# Shaping a nanobody against a Clostridium nucleotidyltransferase domain

The starting design is a 120-residue nanobody (VHH) that sits with all three CDR loops against a nucleotidyltransferase domain-containing protein from Clostridium. Every structure and change in binding described here is computed, not measured.

Target sequence: MFESFENVYLFGSIINEKRTPNDIDLLLIYKDFSSRLLIDLDKISTIFDQLYGFSFDLTVLSEHEEEESSFIIRLNSNYLKLK

Starting binder: QVKLQQSGGGLVQPGGSLRLSCAASESISHFLAMGWYRQAPGNQRELVATINSDGRTIYADSVKGRFTISRDNAKNTVYLQMNNLEPGDTAVYYCNLPTGNRRHLLENYWGQGTQVTVSS

Predicted complex (target, then binder):
């Protein structure tokens, strides 16, 4: 499911223990823009749409886009690296 | 909610050209990619071409060298230039915006479809 992504991060309210989360925030970072990446995203979207009781927010960045935005640095270590 | 408005298409002879357009109702600079799929009667919908936010492209093997995808962020529009068309290119072409950064929902946006017919 995440084979096409170099890195996967879980962040946002689910990491912050001070409140009950109902949103799941994932950061997906890819290197190669390929047809396999698009297939994997469709699979992720399908599987997550079937999960009861959770809302998912996917942020999908290329390595270049993550570097430009400094997205991971701005999380200030408030994340869990899953891949 | 993003709306995708397609234009172009039609009937053309083999060897001819068409240009498809897909305009989004909001800025496309924040989305992963935009592109086209096509579906002929009795077949599964297949990827034709897509372009990402960095300008990198994917083409189906059957259209490489004949089709060119491009985008104009100022107009929130993606274009598919189709040259040297063959009868096998006959299909309904659907503009697609795969899942973007949505806070609560995973959504895949599709245009209304544009018929392309290549016939003598």
């Amino acid at each position: 499911m995440f084979e096409s992504f170099e890195n996967v991060y879980l962040f946002g309210s689910i990491i912050n223990e001070k409140r009950t989360p109902n949103d799941i925030d994932l950061l997906l970072i890819y290197k190669d823009f390929s047809s396999r990446l698009l297939i994997d995203l469709d699979k992720i979207s399908t599987i997550f749409d079937q999960l009861y009781g959770f809302s998912f927010d996917l942020t999908v960045l290329s390595e270049h886009e993550e570097e430009e935005s400094s997205f991971i640095i701005r999380l200030n270590s408030n994340y869990l690296k899953l891949k | 909610q993003v709306k995708l408005q397609q234009s172009g298409g039609g009937l053309v002879q083999p060897g001819g050209s068409l240009r498809l357009s897909c305009a989004a109702s909001e800025s496309i600079s924040h989305f992963l990619a935009m592109g086209w799929y096509r579906q002929a009667p009795g077949n599964q919908r297949e990827l034709v071409a897509t372009i990402n936010s960095d300008g990198r492209t994917i083409y189906a093997d059957s259209v490489k060298g004949r089709f060119t995808i491009s985008r104009d962020n100022a107009k929130n529009t993606v274009y598919l230039q189709m040259n040297n068309l063959e009868p096998g290119d006959t299909a309904v072409y659907y503009c697609n915006l795969p899942t973007g950064n949505r806070r609560h929902l995973l959504e895949n946006y599709w245009g209304q479809g544009t018929q392309v017919t290549v016939s003598s």

Numbering runs sequentially along each chain, without an antibody scheme. Binder A33, T50, N52, R56 and I58 surround F33, an aromatic residue in a target loop. CDR2 also hydrogen-bonds to target Y30, K31, S62 and E65, while L106 in CDR3 rests on a largely hydrophobic patch formed by a target helix and strand.

All substitutions are in the binder. Each variant is compared with the template, the best design so far, which is initially the starting design.

## 1. A33->L and I58->A

Q: Binder A33 touches target F33, and binder I58 lies against target F33, S34 and L38. Is predicted binding diminished by A33->L with I58->A?

A: Yes, diminished, and the template stays. The variant has no reliable pose. Leucine may crowd the target's ring while alanine leaves a gap beside it, but their effects cannot be separated.

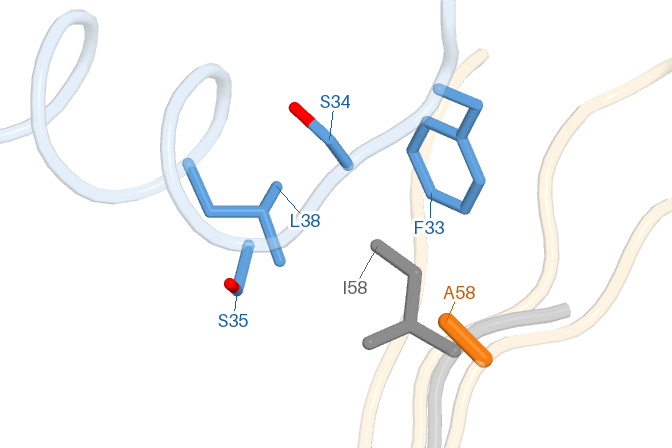
I58->A near target F33, S34, S35 and L38, overlaid on the earlier pose, with the old side chain gray, the new one orange and target residues blue. Each close-up shows one of several predicted models, with close polar atoms joined by dashes; the discussion ignores those that don't recur across predictions.

## 2. N52->W and T99->S

Q: Binder N52 hydrogen-bonds to target Y30 and touches F33, while binder T99 grazes target S45 and L58. How is the N52->W, T99->S variant predicted to bind compared with the template?

A: More weakly, so it is set aside. Its placement is uncertain. Tryptophan is much bulkier than asparagine and may fit poorly between the target's two rings, though the serine could also contribute.

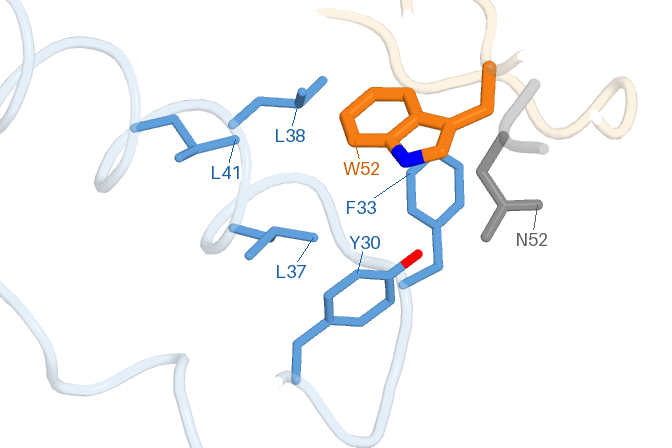
N52->W with target Y30, F33, L37, L38 and L41.

## 3. T50->I and R102->E

Q: Binder T50 rests against target F33, and binder R102 brushes target D57 and L58. Is T50->I with R102->E predicted to be better, worse or a tie?

A: Worse, and the template stands. No dependable pose emerges. Glutamate could be repelled by target D57, or isoleucine could be too large beside target F33.

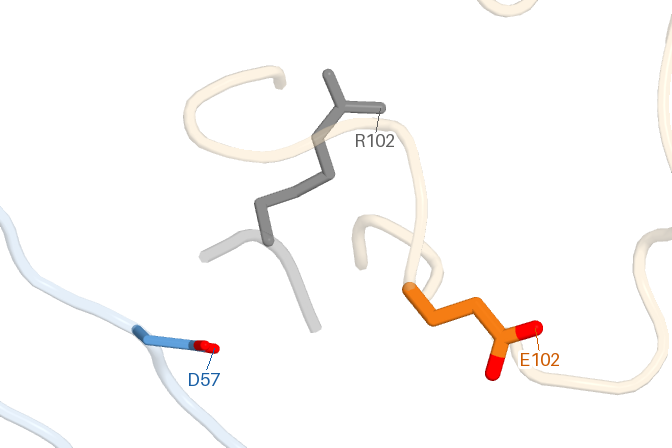
R102->E beside target D57, overlaid on the earlier pose.

## 4. D54->S and L106->Q

Q: Binder D54 hydrogen-bonds to target S62, close to the like-charged E65. Binder L106 contacts target S45, F48, F56 and L58. Is predicted binding preserved, improved or reduced after D54->S and L106->Q?

A: Reduced, and neither is kept. The variant cannot be placed with confidence. A polar amide plausibly suits this oily patch less well than leucine, although the serine's share is unknown.

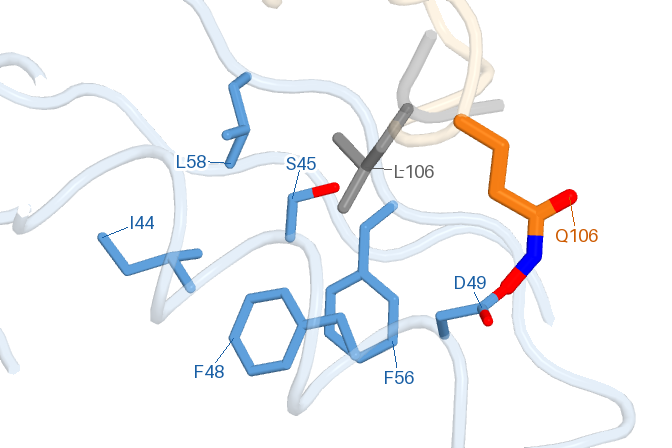
L106->Q with target I44, S45, F48, D49, F56 and L58.

## 5. L32->A and L106->F

Q: Binder L32 leans on target Y30 and V60, and L106 occupies the patch around target F56. Do L32->A and L106->F strengthen predicted binding?

A: No, it weakens, and both leucines stay. Again the pose is unresolved. Alanine offers less hydrophobic surface, and a rigid phenyl ring may not fit where leucine does.

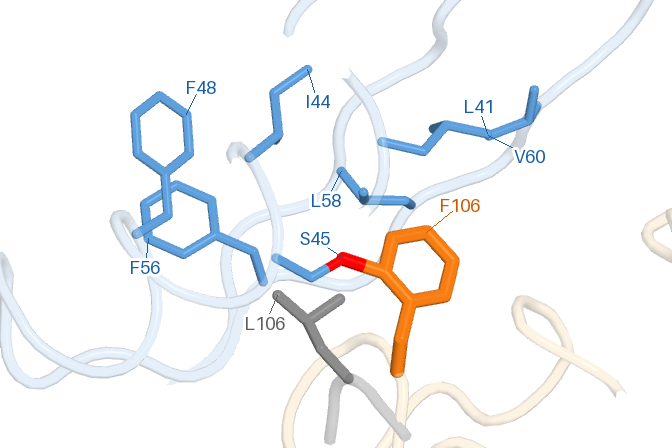
L106->F with target L41, I44, S45, F48, F56, L58 and V60.

## 6. T99->R and N101->G

Q: Binder T99 only skims target S45 and L58, and binder N101 skims the same leucine. Is predicted binding enhanced by T99->R with N101->G?

A: Yes, enhanced, and this variant becomes the template. R99 lies along target S45 and L58 and forms a salt bridge with D49. G101 makes a backbone-to-backbone hydrogen bond with target V60. Binder H104 gains contact with target T59, while L106 loses target S45. The charge pairing and glycine's freedom to approach the strand may both help.

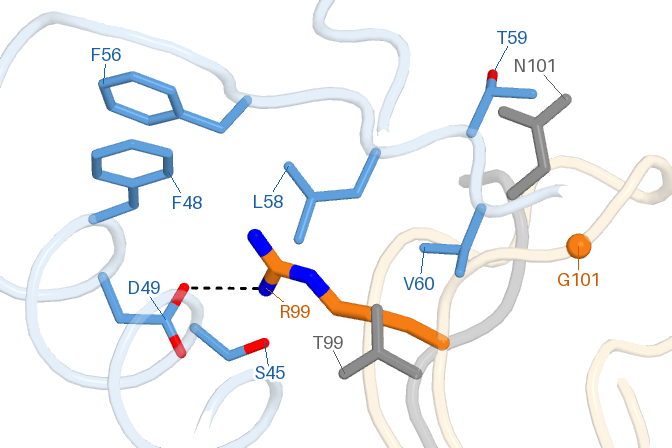
T99->R and N101->G with target S45, F48, D49, F56, L58, T59 and V60.

## 7. H30->N and G100->A

Q: Binder H30 has no lasting contact, and G100 lightly touches target L58 and V60. Do H30->N and G100->A diminish predicted binding?

A: Yes, and both are dropped. N30 makes no steady contact either, and A100 just reaches target L41. The new contacts of R99 with target L58, G101 with target V60 and H104 with target T59 disappear. The added methyl may disturb this particular arrangement of CDR3.

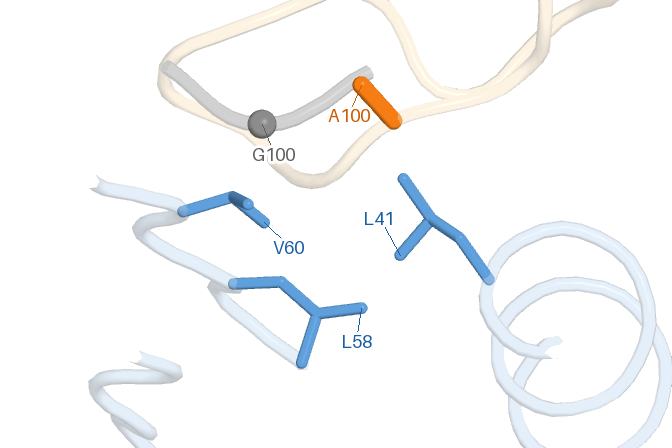
G100->A with target L41, L58 and V60.

## 8. D54->L and R56->N

Q: Binder D54 bonds to target S62, while R56 hydrogen-bonds to the backbone of target K31 and touches F33. How does modelled binding with D54->L and R56->N compare with the template?

A: It is weaker, so the template remains. L54 meets target H64 and N56 still touches target F33, but both hydrogen bonds vanish, as does G101's bond to target V60. The new packing apparently fails to repay these losses.

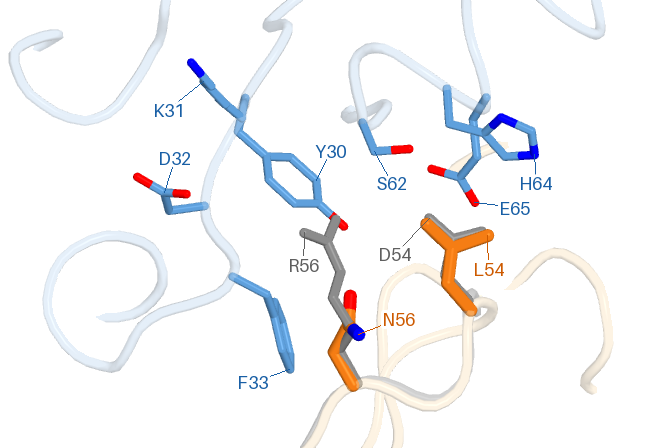
D54->L and R56->N with target Y30, K31, D32, F33, S62, H64 and E65.

## 9. R99->V and G101->D

Q: Binder R99 pairs with target D49 and touches S45 and L58, and G101 bonds to the backbone of target V60. Is the prediction for R99->V with G101->D better, worse or a tie?

A: Far worse, with no trustworthy pose, and the template is retained. Valine cannot form the salt bridge, and aspartate adds bulk and negative charge near an acidic stretch of the target. Either could be responsible.

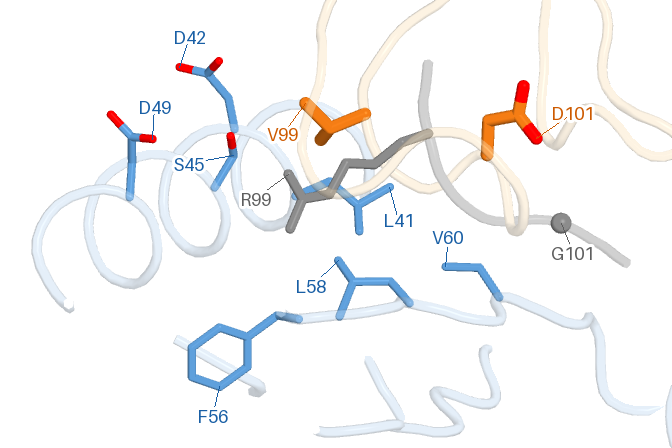
R99->V and G101->D with target L41, D42, S45, D49, F56, L58 and V60.

## 10. L32->I and P98->L

Q: Binder L32 contacts target Y30 and V60, while P98 has no regular partner. Do L32->I and P98->L preserve, improve or reduce predicted binding?

A: They improve it, giving a new template with a shifted pose. I32 sits against target L41 and V60, and L98 grazes target L38. G101's backbone bond moves from target V60 to L58. Binder R102 gains a salt bridge with target D57 and binder D54 meets target H64, while R99 loses target D49 and L58. Isoleucine's shape or the removal of proline's constraint may let the loops settle more favorably.

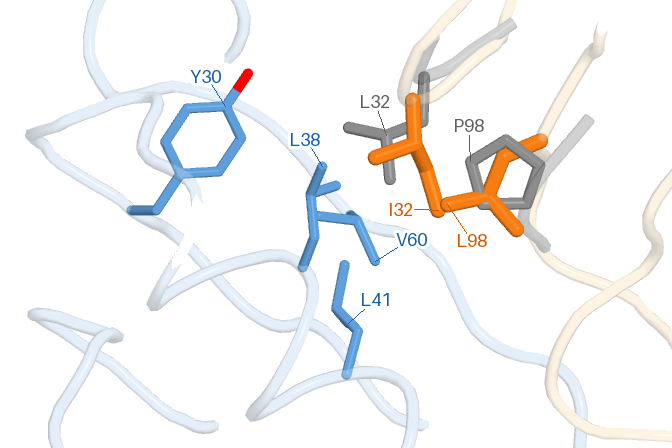
L32->I and P98->L with target Y30, L38, L41 and V60.

## 11. I32->F and S53->V

Q: Binder I32 rests on target L41 and V60, and S53 hydrogen-bonds to target E65. Do I32->F and S53->V strengthen modelled binding?

A: No, it becomes much weaker, and neither is adopted. F32 reaches target Y30, F33, L37, L38, L41 and V60, while V53 touches target E65 without bonding. Binder H104 gains a hydrogen bond to target D49, but CDR3 loses its backbone bond to target L58 and packing on F56 and S45. The ring may wedge CDR3 away, and valine leaves a carboxylate facing a nonpolar group.

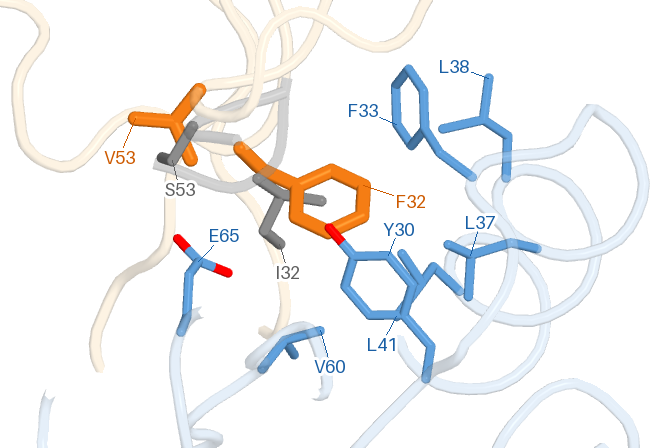
I32->F and S53->V with target Y30, F33, L37, L38, L41, V60 and E65.

## 12. S53->T and D54->S

Q: Binder S53 bonds to target E65. Binder D54, near that same acid, bonds to target S62 and touches H64. Is predicted binding enhanced by S53->T with D54->S?

A: No, it is essentially unaltered, and the template stays. T53 hardly touches target E65, but S54 now hydrogen-bonds to it, so gains and losses may cancel. This tolerance hints that L106->Q caused the decline in variant 4, although the template differed.

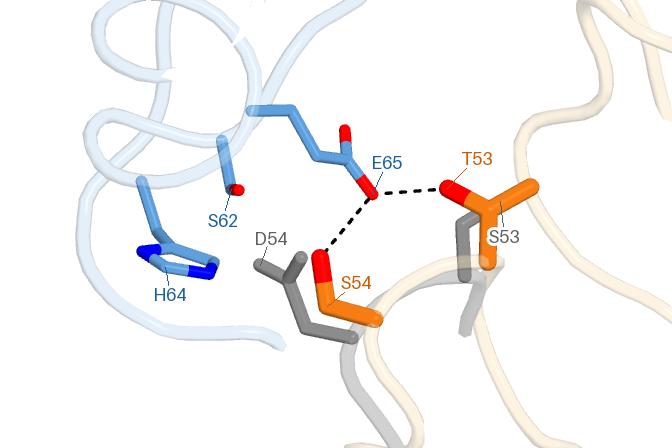
S53->T and D54->S with target S62, H64 and E65.

## 13. L105->G and E107->Y

Q: Binder L105 contacts target I44, S45, F48, F56 and L58, and its backbone bonds to target D49. Binder E107 has no stable contact. Is predicted binding diminished by L105->G with E107->Y?

A: No, it is enhanced, and this is the new template. G105 forms a backbone-to-backbone hydrogen bond with target F56, while Y107 has no steady partner. Glycine may let the loop lie closer to the strand, and removing a negative charge may suit this acidic target. The contacts alone do not explain why giving up so much packing pays.

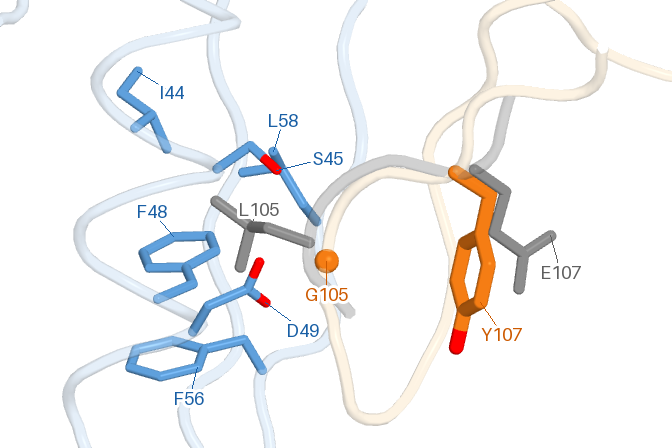
L105->G and E107->Y with target I44, S45, F48, D49, F56 and L58.

## 14. H30->N and G100->A

Q: Binder H30 now brushes target L61, and G100 brushes target L58. How is the H30->N, G100->A variant expected to bind relative to this template?

A: About equally, so the template is unchanged. N30 has no persistent contact, A100 nestles against target L58 and V60, and binder R103 gains a backbone hydrogen bond to target D57. The same pair lowered predicted binding in variant 7, so the rearranged CDR3 may now have room for a methyl.

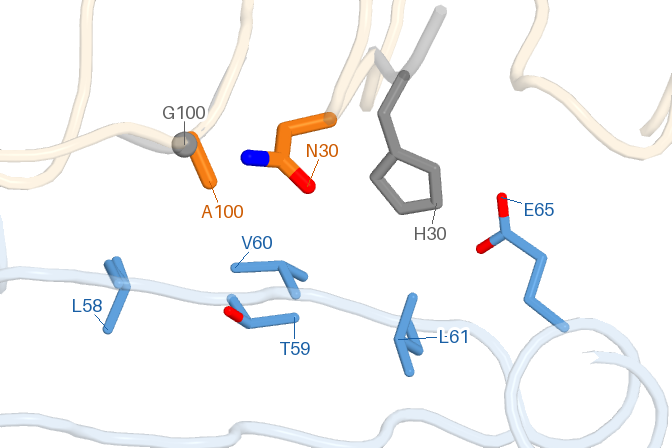
H30->N and G100->A with target L58, T59, V60, L61 and E65.

## 15. R56->Q and G100->A

Q: Binder R56 lies against target F33, and G100 skims target L58. Is R56->Q with G100->A predicted to be better, worse or a tie?

A: A tie, and neither is carried forward. Q56 keeps the contact with target F33, A100 meets target L58 and V60, and R103 bonds to target D57. Binder S53 loses its bond to target E65, perhaps offsetting the gains.

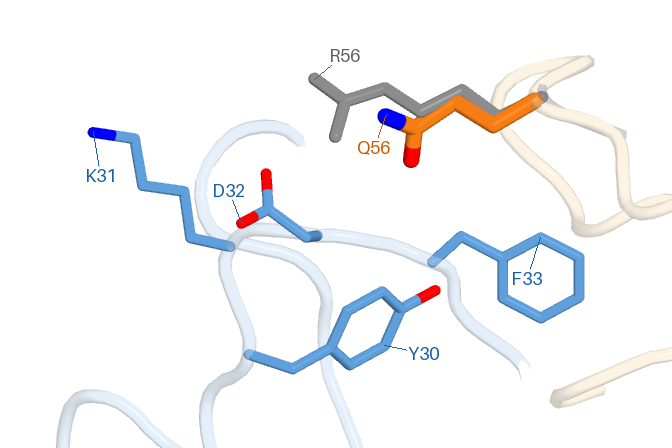
R56->Q with target Y30, K31, D32 and F33.

## 16. H30->N and R56->Q

Q: Binder H30 grazes target L61, and R56 flanks target F33. Is predicted binding preserved, improved or reduced after H30->N and R56->Q?

A: Preserved, and the template holds. N30 touches target T59 and hydrogen-bonds to the backbone of V60, while Q56 stays on target F33. R103 again bonds to target D57, and binder D54 no longer sits close to target E65. Position 56 seems not to need a charge here.

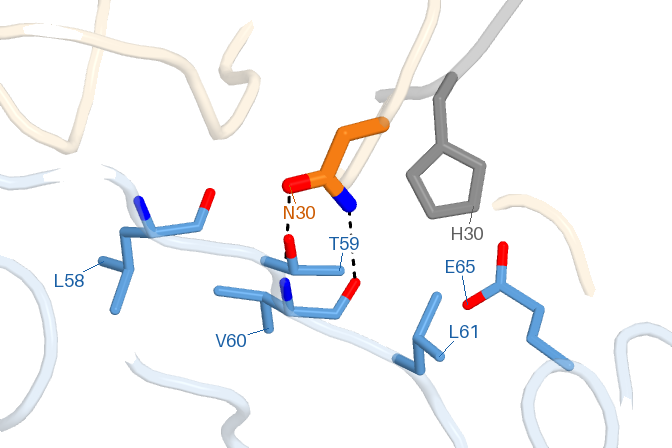
H30->N with target L58, T59, V60, L61 and E65.

## What the target wants

The best design is variant 13, carrying L32->I, P98->L, T99->R, N101->G, L105->G and E107->Y. It is predicted to bind far better than the start, with a confidently modelled interface.

Final binder: QVKLQQSGGGLVQPGGSLRLSCAASESISHFIAMGWYRQAPGNQRELVATINSDGRTIYADSVKGRFTISRDNAKNTVYLQMNNLEPGDTAVYYCNLLRGGRRHGLYNYWGQGTQVTVSS

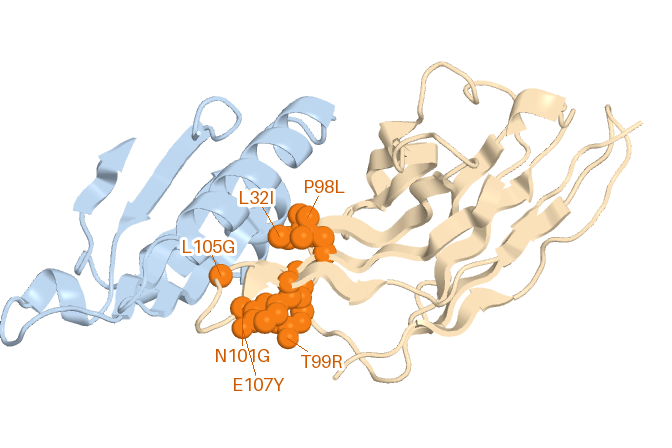
The whole final complex, with the target pale blue, the binder pale orange and side chains that differ from the start as orange spheres.

Substitutions came in pairs, so preferences at single positions are inferences. The predictions favor a CDR3 that runs along the target's strand, with backbone bonds from G101 to target L58 and from R103 and G105 to target F56. Glycine appears to suit 101 and 105, and arginine suits 102, beside target D57. R99 and L98 arrived in improved variants, though neither is a main contact in the final model.

Medium-sized aliphatic side chains are favored on the hydrophobic surface: binder I32 on target L41 and V60, L106 on target L41, S45 and L58, and I58 on target F33 and L38. Compact A33, T50 and N52 complete the seat for target F33, with N52 also bonding to target Y30. Small polar residues at 53 and 54 suit target S62 and E65. On the final template, N30, Q56 and A100 are tolerated without predicted gain.

The predictions discourage aromatic bulk at binder 32, 52 and 106, alanine at 32 and 58, glutamine at 106, nonpolar residues at 53 and 54, and acids at 101 and 102. Extra contacts seem to be of little value when they cost CDR3 its backbone pairing with the target.